# Shaping a helical minibinder against a phosphopantetheinyl transferase

The target is a bacterial protein of the 4'-phosphopantetheinyl transferase superfamily, whose members typically activate the carrier proteins used in biosynthesis. The sequence here may be a single domain.

Target sequence: MNYPRLVVLRDEDPVHLRQRTRNLPGRGHQSRSYADPLSVAAWWTSAVGVDVVRPVNDDHFSLEQRSFRDVMLSPLDLEALTRTPDISAWDIWSSKEAAAKAMGNPLSYIPHQHFSPALWPNGEFGKWRVSRIDNLPDDYLGWVVFELSAHLGA

The site draws on helices, strands and loops, and mixes charged side chains with aromatic and aliphatic ones. The binder is a helical protein of 88 residues that begins with no reliable placement on the target.

Starting binder: NKKLRKLKEKLKILRRFIRILQRHIEFLEEKLEEREEKGNDEEDREEAKRIEFQLNIVKKKLPKLKFKYAELKKEYNKLEDDDDDDDD

Folding the sequences together gives this model.
Amino acid sequence: MNYPRLVVLRDEDPVHLRQRTRNLPGRGHQSRSYADPLSVAAWWTSAVGVDVVRPVNDDHFSLEQRSFRDVMLSPLDLEALTRTPDISAWDIWSSKEAAAKAMGNPLSYIPHQHFSPALWPNGEFGKWRVSRIDNLPDDYLGWVVFELSAHLGA
Amino acid sequence: NKKLRKLKEKLKILRRFIRILQRHIEFLEEKLEEREEKGNDEEDREEAKRIEFQLNIVKKKLPKLKFKYAELKKEYNKLEDDDDDDDD
């Protein structure tokens, strides 16, 4: 297995959505994320984190973009974004949230000299891997971050 | 109400961003404390300076975002009172 198993649910009742998602069967480490009425759950043999978001694109978010850039983007991210038209600030945000969950520390992942997970070259950073989640509805995006085994040759 | 739904989503977004910054501060403060307890070689001092620089940036941004959140929350509560008397 080279990619986490993902399940996407939809339920217009937020309480039921969370209950159904928590009760999903699976093996290994689990991560869950909610952007009502949608949820995503991931399972992996080692550390894993998943995030899903429903972007909002309006004047208020545009006014906050500078604060996001000043805190969340390294100089490497800024350069890479000019070459990566399919990656938005929402992808940066979501991939960082997924990484925080996988690593067990919400923000251990923002040294200013490294790419944000959505921009990691080849989707890789040391033992960590990142991938965009396919098959989400059009107005959603999501990311999964997961750990490759530390034991070579096992 | 479409306007109310948009405000709710903006509040969710700002709350998540504020949470990310708060968690980042906690992490950076923890790392700074570790460096100060270990000793004082040149590499540790340079890393502490980088941590302090980032910490200063985040600590300056956080109040601005919290103020923006409070403004939008007030607008949301005003509209919610007009449309819905329930208090969750």
């Amino acid at each position: 297995m080279n990619y986490p198993r993902l399940v996407v649910l939809r339920d217009e009742d937020p309480v039921h959505l969370r209950q159904r998602t928590r009760n999903l069967p699976g093996r290994g480490h689990q991560s869950r994320s909610y952007a009502d009425p949608l949820s995503v759950a991931a399972w992996w043999t080692s550390a894993v984190g998943v995030d899903v978001v429903r972007p909002v694109n309006d004047d208020h978010f545009s006014l906050e973009q500078r604060s996001f850039r000043d805190v969340m983007l390294s100089p490497l991210d800024l350069e890479a974004l000019t070459r990566t038209p399919d990656i938005s600030a929402w992808d940066i945000w979501s991939s960082k949230e997924a990484a925080a969950k996988a690593m067990g520390n919400p923000l251990s992942y923002i040294p200013h000299q490294h790419f944000s997970p959505a921009l990691w070259p080849n989707g890789e950073f040391g033992k960590w891997r990142v991938s965009r989640i396919d098959n989400l509805p059009d107005d959603y995006l999501g990311w999964v971050v997961f750990e490759l085994s530390a034991h070579l040759g096992a | 109400n479409k306007k109310l739904r948009k405000l709710k989503e903006k509040l969710k977004i700002l709350r998540r961003f504020i949470r990310i910054l708060q968690r980042h501060i906690e992490f950076l403060e923890e790392k700074l404390e570790e460096r100060e307890e270990k000793g004082n070689d040149e590499e540790d001092r340079e890393e502490a300076k980088r941590i302090e620089f980032q910490l200063n940036i985040v600590k300056k941004k956080l109040p601005k975002l919290k103020f923006k959140y409070a403004e939008l929350k007030k607008e949301y509560n005003k509209l919610e009172d007009d449309d819905d008397d329930d208090d969750d």

Every structure and outcome below is computed, and none comes from a binding experiment. In each step, a script makes a few replacements in the baseline, the best design so far, and the variant is compared with it. Replacements always refer to the binder.

## The binder's two helices

Step 1. What happens when K12E reverses a charge on the first helix and V58I enlarges a side chain on the second?

Prediction: The modelled interface deteriorates. Neither design has a dependable position on the target, so contacts cannot explain the difference. The starting design remains the baseline.

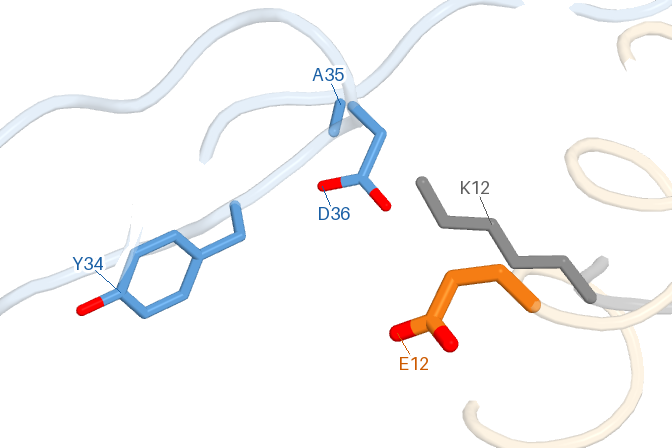
K12E near target Tyr34, Ala35 and Asp36, with the old side chain in gray, the new one in orange and target residues in blue. Throughout, dashed lines are the polar contacts of just the one model drawn; the description keeps to bonds found in a majority of the models.

Step 2. How does the first helix fare with R16T and H24V?

Prediction: A loss. An arginine and a histidine give way to short, branched side chains, and the binder's placement stays uncertain.

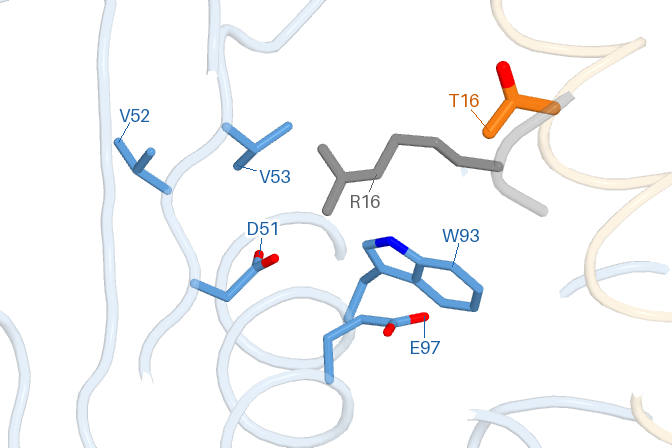
R16T beside target Asp51, Val53, Trp93 and Glu97.

Step 3. What about I13P and R16Q on the first helix, with Q54G on the second?

Prediction: This is a predicted loss, again without trustworthy contacts. Proline and glycine both tend to destabilize helices, which may contribute.

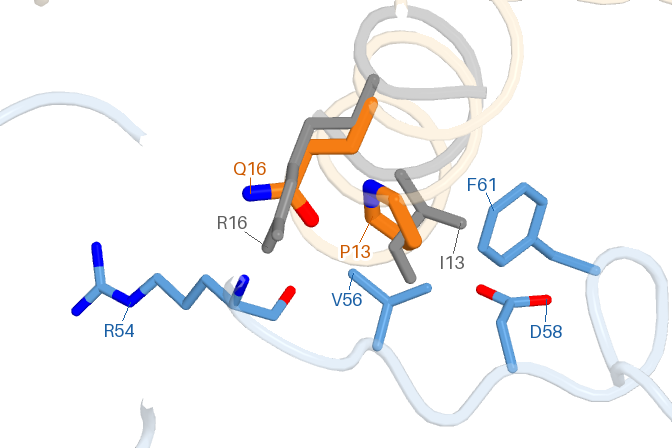
I13P and R16Q with target Arg54, Val56, Asp58 and Phe61, the old binder superimposed on the new pose.

Step 4. What do R16L and F27P do to the first helix?

Prediction: The modelled interface deteriorates. Leucine removes a charge, and proline takes away an aromatic ring and a backbone hydrogen bond donor. With no settled pose, the cause stays open.

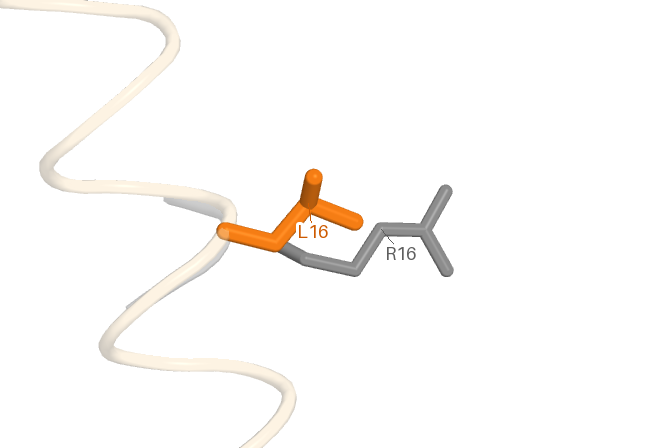
R16L, with the old binder superimposed on the new pose and no target residue near enough to draw.

Step 5. How do R16D and F17M combine with K68I on the second helix?

Prediction: Together they give a predicted loss. The binder becomes less positive and still has no clear docking position, so the replacements cannot be judged individually.

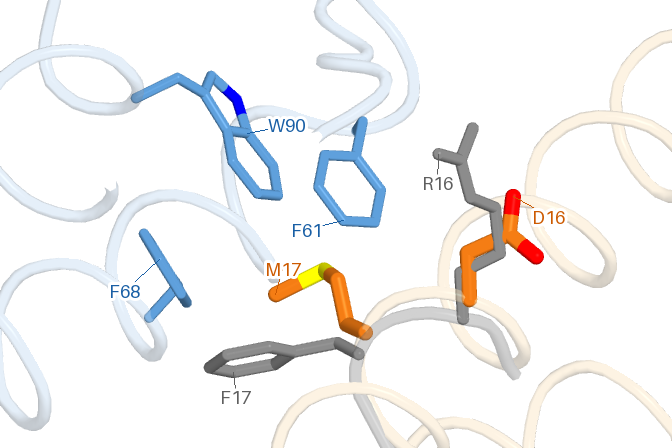
F17M and R16D with target Phe61, Phe68 and Trp90, the old binder superimposed on the new pose.

Step 6. What comes of shortening two side chains a helical turn apart, with R16T and I20A?

Prediction: The modelled interface deteriorates, and the placement is too uncertain to say why. The baseline is still the starting design.

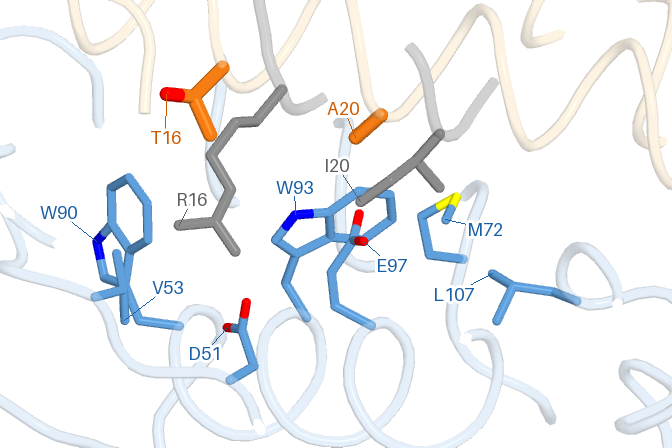
R16T and I20A among target Asp51, Met72, Trp90, Trp93 and Glu97.

## Around the target's Arg54, Phe68 and Trp93

Step 7. What is the effect of E9N and F17M, both on the first helix?

Prediction: A gain, and the binder now takes a well-defined position. Its Asn9 forms a hydrogen bond to the backbone of target Arg54, while its Met17 rests against target Phe68.

A neutral amide suits an exposed backbone, and flexible methionine may fit beside an aromatic ring more easily than phenylalanine does. Neither replacement can take the credit alone, and F17M also appears in the loss at step 5, with different partners. Both enter the baseline.

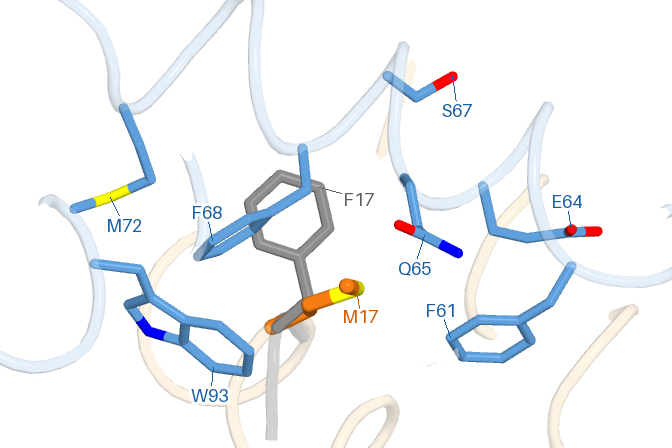
F17M surrounded by target Phe61, Phe68, Met72 and Trp93.

Step 8. How does the first helix take the new charges of N9D and L21R?

Prediction: The modelled interface deteriorates. Binder position 9 trades its backbone hydrogen bond for a salt bridge with the same target residue, Arg54. Binder Arg21 keeps leucine's contact with target Val71 and adds a hydrogen bond to the backbone of target Ser67. Binder Lys8 also meets target Asp36.

These added contacts do not explain the loss, though stripping water from the new charges may cost more than they return. Neither replacement is kept.

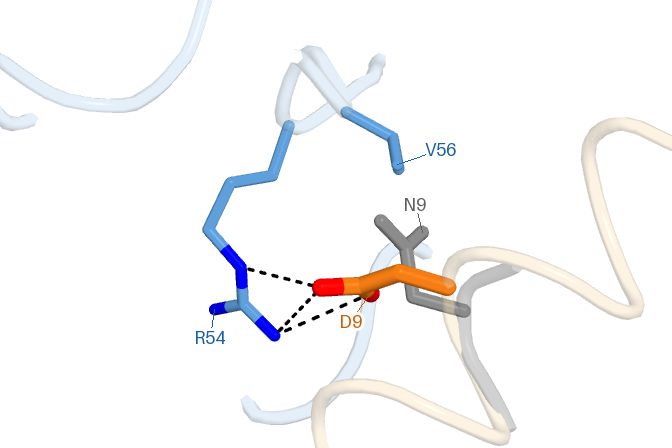
N9D next to target Arg54 and Val56.

Step 9. What follows from R16N and H24W?

Prediction: A large loss, with the binder no longer reliably placed. In the baseline, its Arg16 forms a salt bridge with target Asp51 and lies against target Trp93 and Glu97, while its His24 touches target Ile110.

Asparagine has neither the reach nor the charge of arginine, and tryptophan may be too bulky at position 24. Either could be responsible, and the baseline stands.

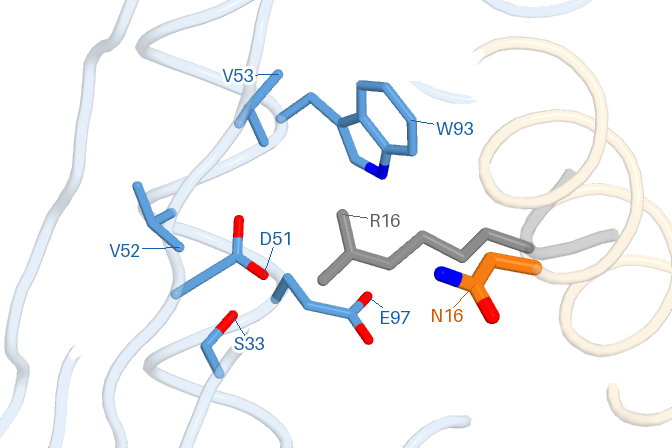
R16N with target Asp51, Trp93 and Glu97, the variant superimposed on the earlier design's pose.

Step 10. What happens with N9Q, K10L and I13E, close together on the first helix?

Prediction: The modelled interface deteriorates sharply, and the defined pose disappears. In the baseline, binder Lys10 pairs with target Asp58 and leans on target Val56 and Phe61. Binder Ile13 nestles among the target's Val56, Phe61, Trp90 and Trp93.

The variant removes that salt bridge, puts a charge in hydrophobic surroundings and lengthens the amide that reaches the backbone of target Arg54. The effects cannot be separated, and all three replacements are dropped.

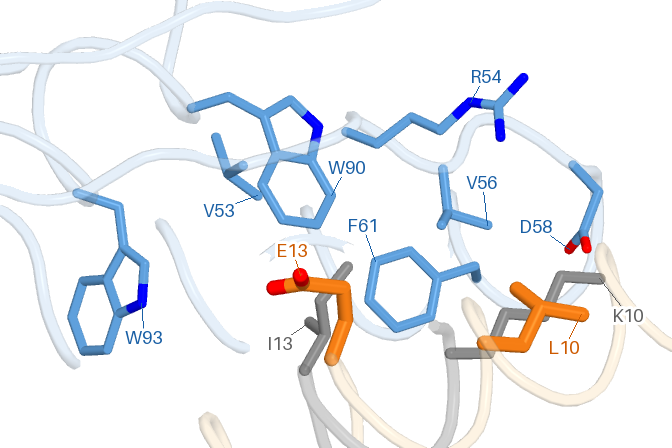
I13E and K10L near target Val56, Asp58, Phe61, Trp90 and Trp93.

Step 11. How do I13H and L14M fare alongside K61E on the second helix?

Prediction: Essentially no change. Binder His13 keeps isoleucine's contacts with target Val56, Phe61 and Trp90, exchanges target Trp93 for Val53, and hydrogen-bonds to the backbone of target Arg54. Binder Met14 sits against target Phe61, as leucine does.

The binder's own position 61 gives up a salt bridge with target Asp70 and touches target Ser67 instead. These changes may be individually mild or may cancel out. The baseline stays as it is.

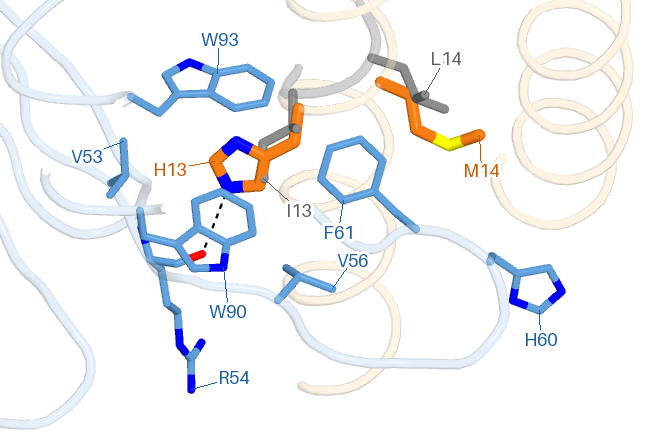
I13H and L14M with target Val53, Arg54, Val56, Phe61 and Trp90.

## The target's Met72 and the acidic side chains

Step 12. What results from trimming the first helix with I20V and R23A?

Prediction: The modelled interface improves. Where binder Ile20 touches target Phe68 and Tyr109, the smaller valine meets target Met72. Binder position 23 loses its contact with target Pro106 and only grazes target Ile110.

The binder's Met17 and Leu21 now reach target Met72 as well. Smaller side chains may let the helix settle around this hydrophobic residue, although neither replacement is tested alone. Both are carried forward.

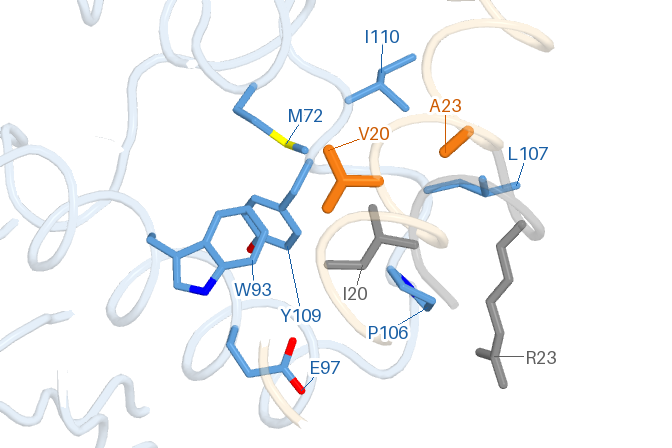
I20V and R23A facing target Met72, Pro106, Tyr109 and Ile110.

Step 13. What if R5D and R16V replace two arginines on the first helix?

Prediction: The predicted loss is large, and the binder's position becomes uncertain. In the baseline, its Arg5 forms a salt bridge with target Glu12 and rests on target Asp36 and Pro37. Its Arg16 pairs with target Asp51 and Glu97 while lying along target Trp93.

Aspartate probably faces repulsion in the first acidic patch, and valine offers no charge to the second. The baseline keeps both arginines.

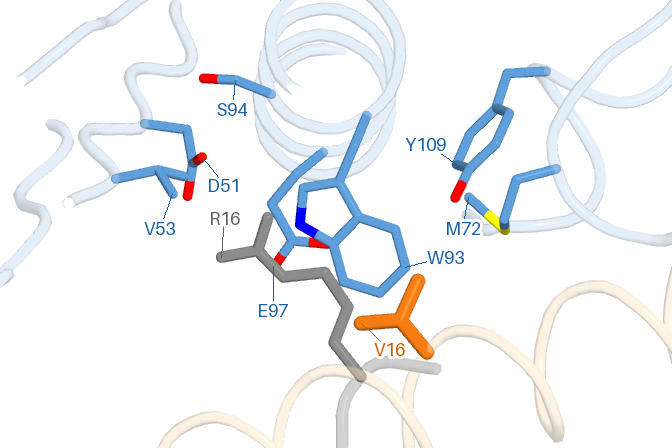
R16V near target Asp51, Trp93 and Glu97.

Step 14. How does V20I, a return to isoleucine, work together with H24M?

Prediction: A loss. Binder Ile20 retains target Met72 and adds target Tyr109. The bigger change is at binder His24, which hydrogen-bonds to the target's His112 and Val71 backbone and fits against both residues and Pro111. Methionine merely brushes target Val71, and binder Leu21 loses touch with that residue.

The missing hydrogen bonds are a plausible cause, but the larger side chain at position 20 may contribute. The baseline is unchanged.

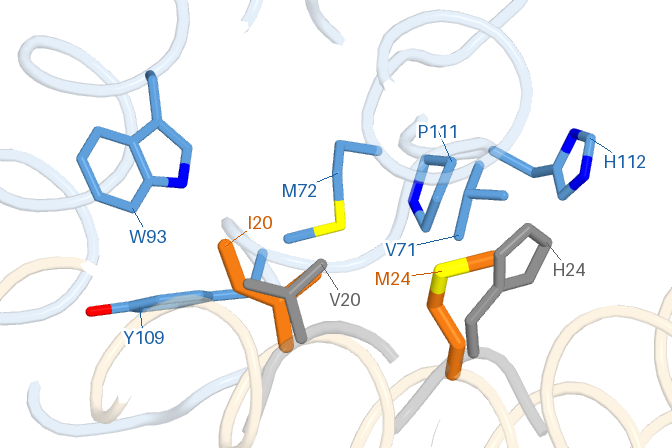
H24M and V20I with target Val71, Met72, Tyr109, Pro111 and His112.

## The target's loop from Val56 to Phe61

Step 15. What do K10H and I13E do beside this loop?

Prediction: The modelled interface holds about level. Binder His10 swaps lysine's salt bridge with target Asp58 for a hydrogen bond, and touches target Val56 instead of Phe61. Binder Glu13 also leaves target Phe61, but keeps the target's Val56 and Trp90, adds Val53 and hydrogen-bonds to Trp93.

Binder Asn9 shifts its backbone hydrogen bond from target Arg54 to Asp36 and meets target Ala35. Binder Lys8 reaches target Asp36, while binder Leu21 parts from target Val71.

Glutamate is therefore tolerated at position 13 in this setting, so its charge alone is a doubtful explanation for step 10. The variant is not adopted.

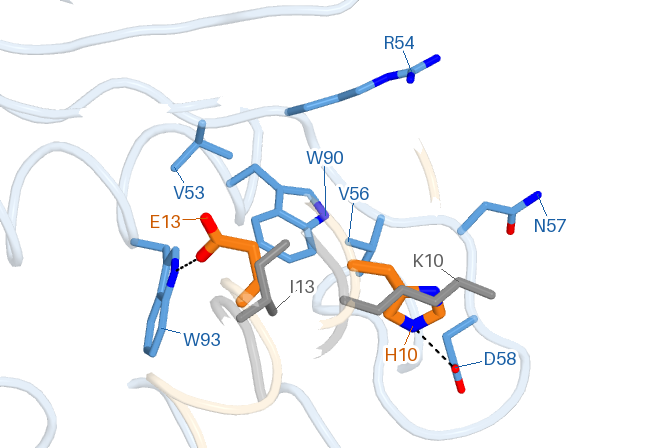
I13E and K10H beside target Val53, Val56, Asp58, Trp90 and Trp93.

Step 16. What happens with L14K on the first helix, plus Q54M and K61L on the second?

Prediction: A gain. Binder Lys14 preserves leucine's contact with target Phe61 and adds a salt bridge to target Asp59, a natural use of a hydrocarbon stem with a charged tip. Binder Leu61 extends lysine's contact with target Val71 to the target's Phe61 and Phe68. Binder position 54, previously without a consistent partner, just skims target Asp70 and Val71.

The binder's Lys64 and Leu65 also gather around target Phe61, as its Ile13 loses that contact. The new charge pair and the broader hydrophobic cover may both help. All three replacements enter the baseline.

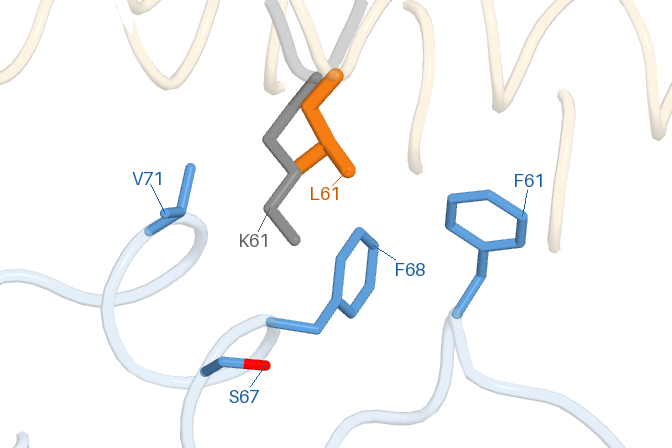
K61L against target Phe61, Ser67, Phe68 and Val71.

## The whole interface

The best design comes from step 16 and carries E9N, L14K, F17M, I20V, R23A, Q54M and K61L. It shows a large predicted gain over the start, and its interface is modelled with confidence.

Final binder: NKKLRKLKNKLKIKRRMIRVLQAHIEFLEEKLEEREEKGNDEEDREEAKRIEFMLNIVKKLLPKLKFKYAELKKEYNKLEDDDDDDDD

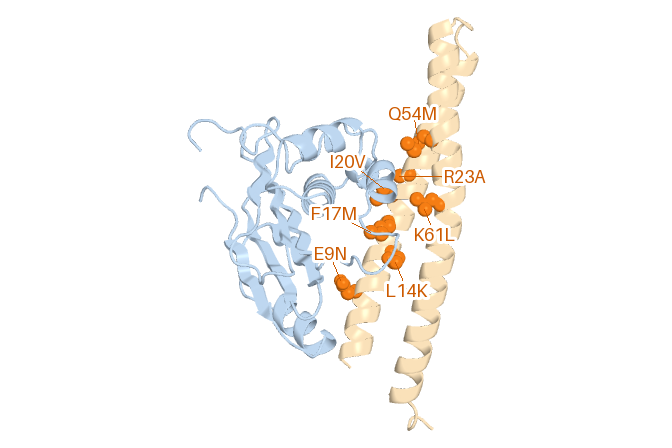
The final complex, with the target in pale blue, the binder in pale orange and side chains that differ from the start as orange spheres.

The predictions favor a first helix with a hydrophobic center of modest bulk. Flexible Met17 lies among the target's Phe61, Phe68, Met72, Trp90 and Trp93, and the binder's small Val20 joins its Leu21 on target Met72. Binder Ile13 covers target Val56 and Trp90, though histidine and glutamate are tolerated there in some combinations. On the second helix, a nonpolar Leu61 is favored, with the binder's Lys64, Leu65 and Lys68 helping to cover target Phe61.

Around that center, they favor long, positive side chains facing the target's acids: binder Arg5 with Glu12, Lys10 with Asp58, Lys14 with Asp59 and Arg16 with Asp51. They also favor polar groups that reach the target's backbone, with binder Asn9 at Arg54 and binder His24 at Val71. Farther along, the binder's aromatic Phe27 rests on target Ile110 and His112.

The clearest thing to avoid is replacing binder Arg16. Every variant that does so gives a predicted loss, although each also carries other replacements. With the same caveat, the predictions disfavor giving up the binder's His24 or Asn9, putting a charge at position 21, and introducing proline or glycine into its helices.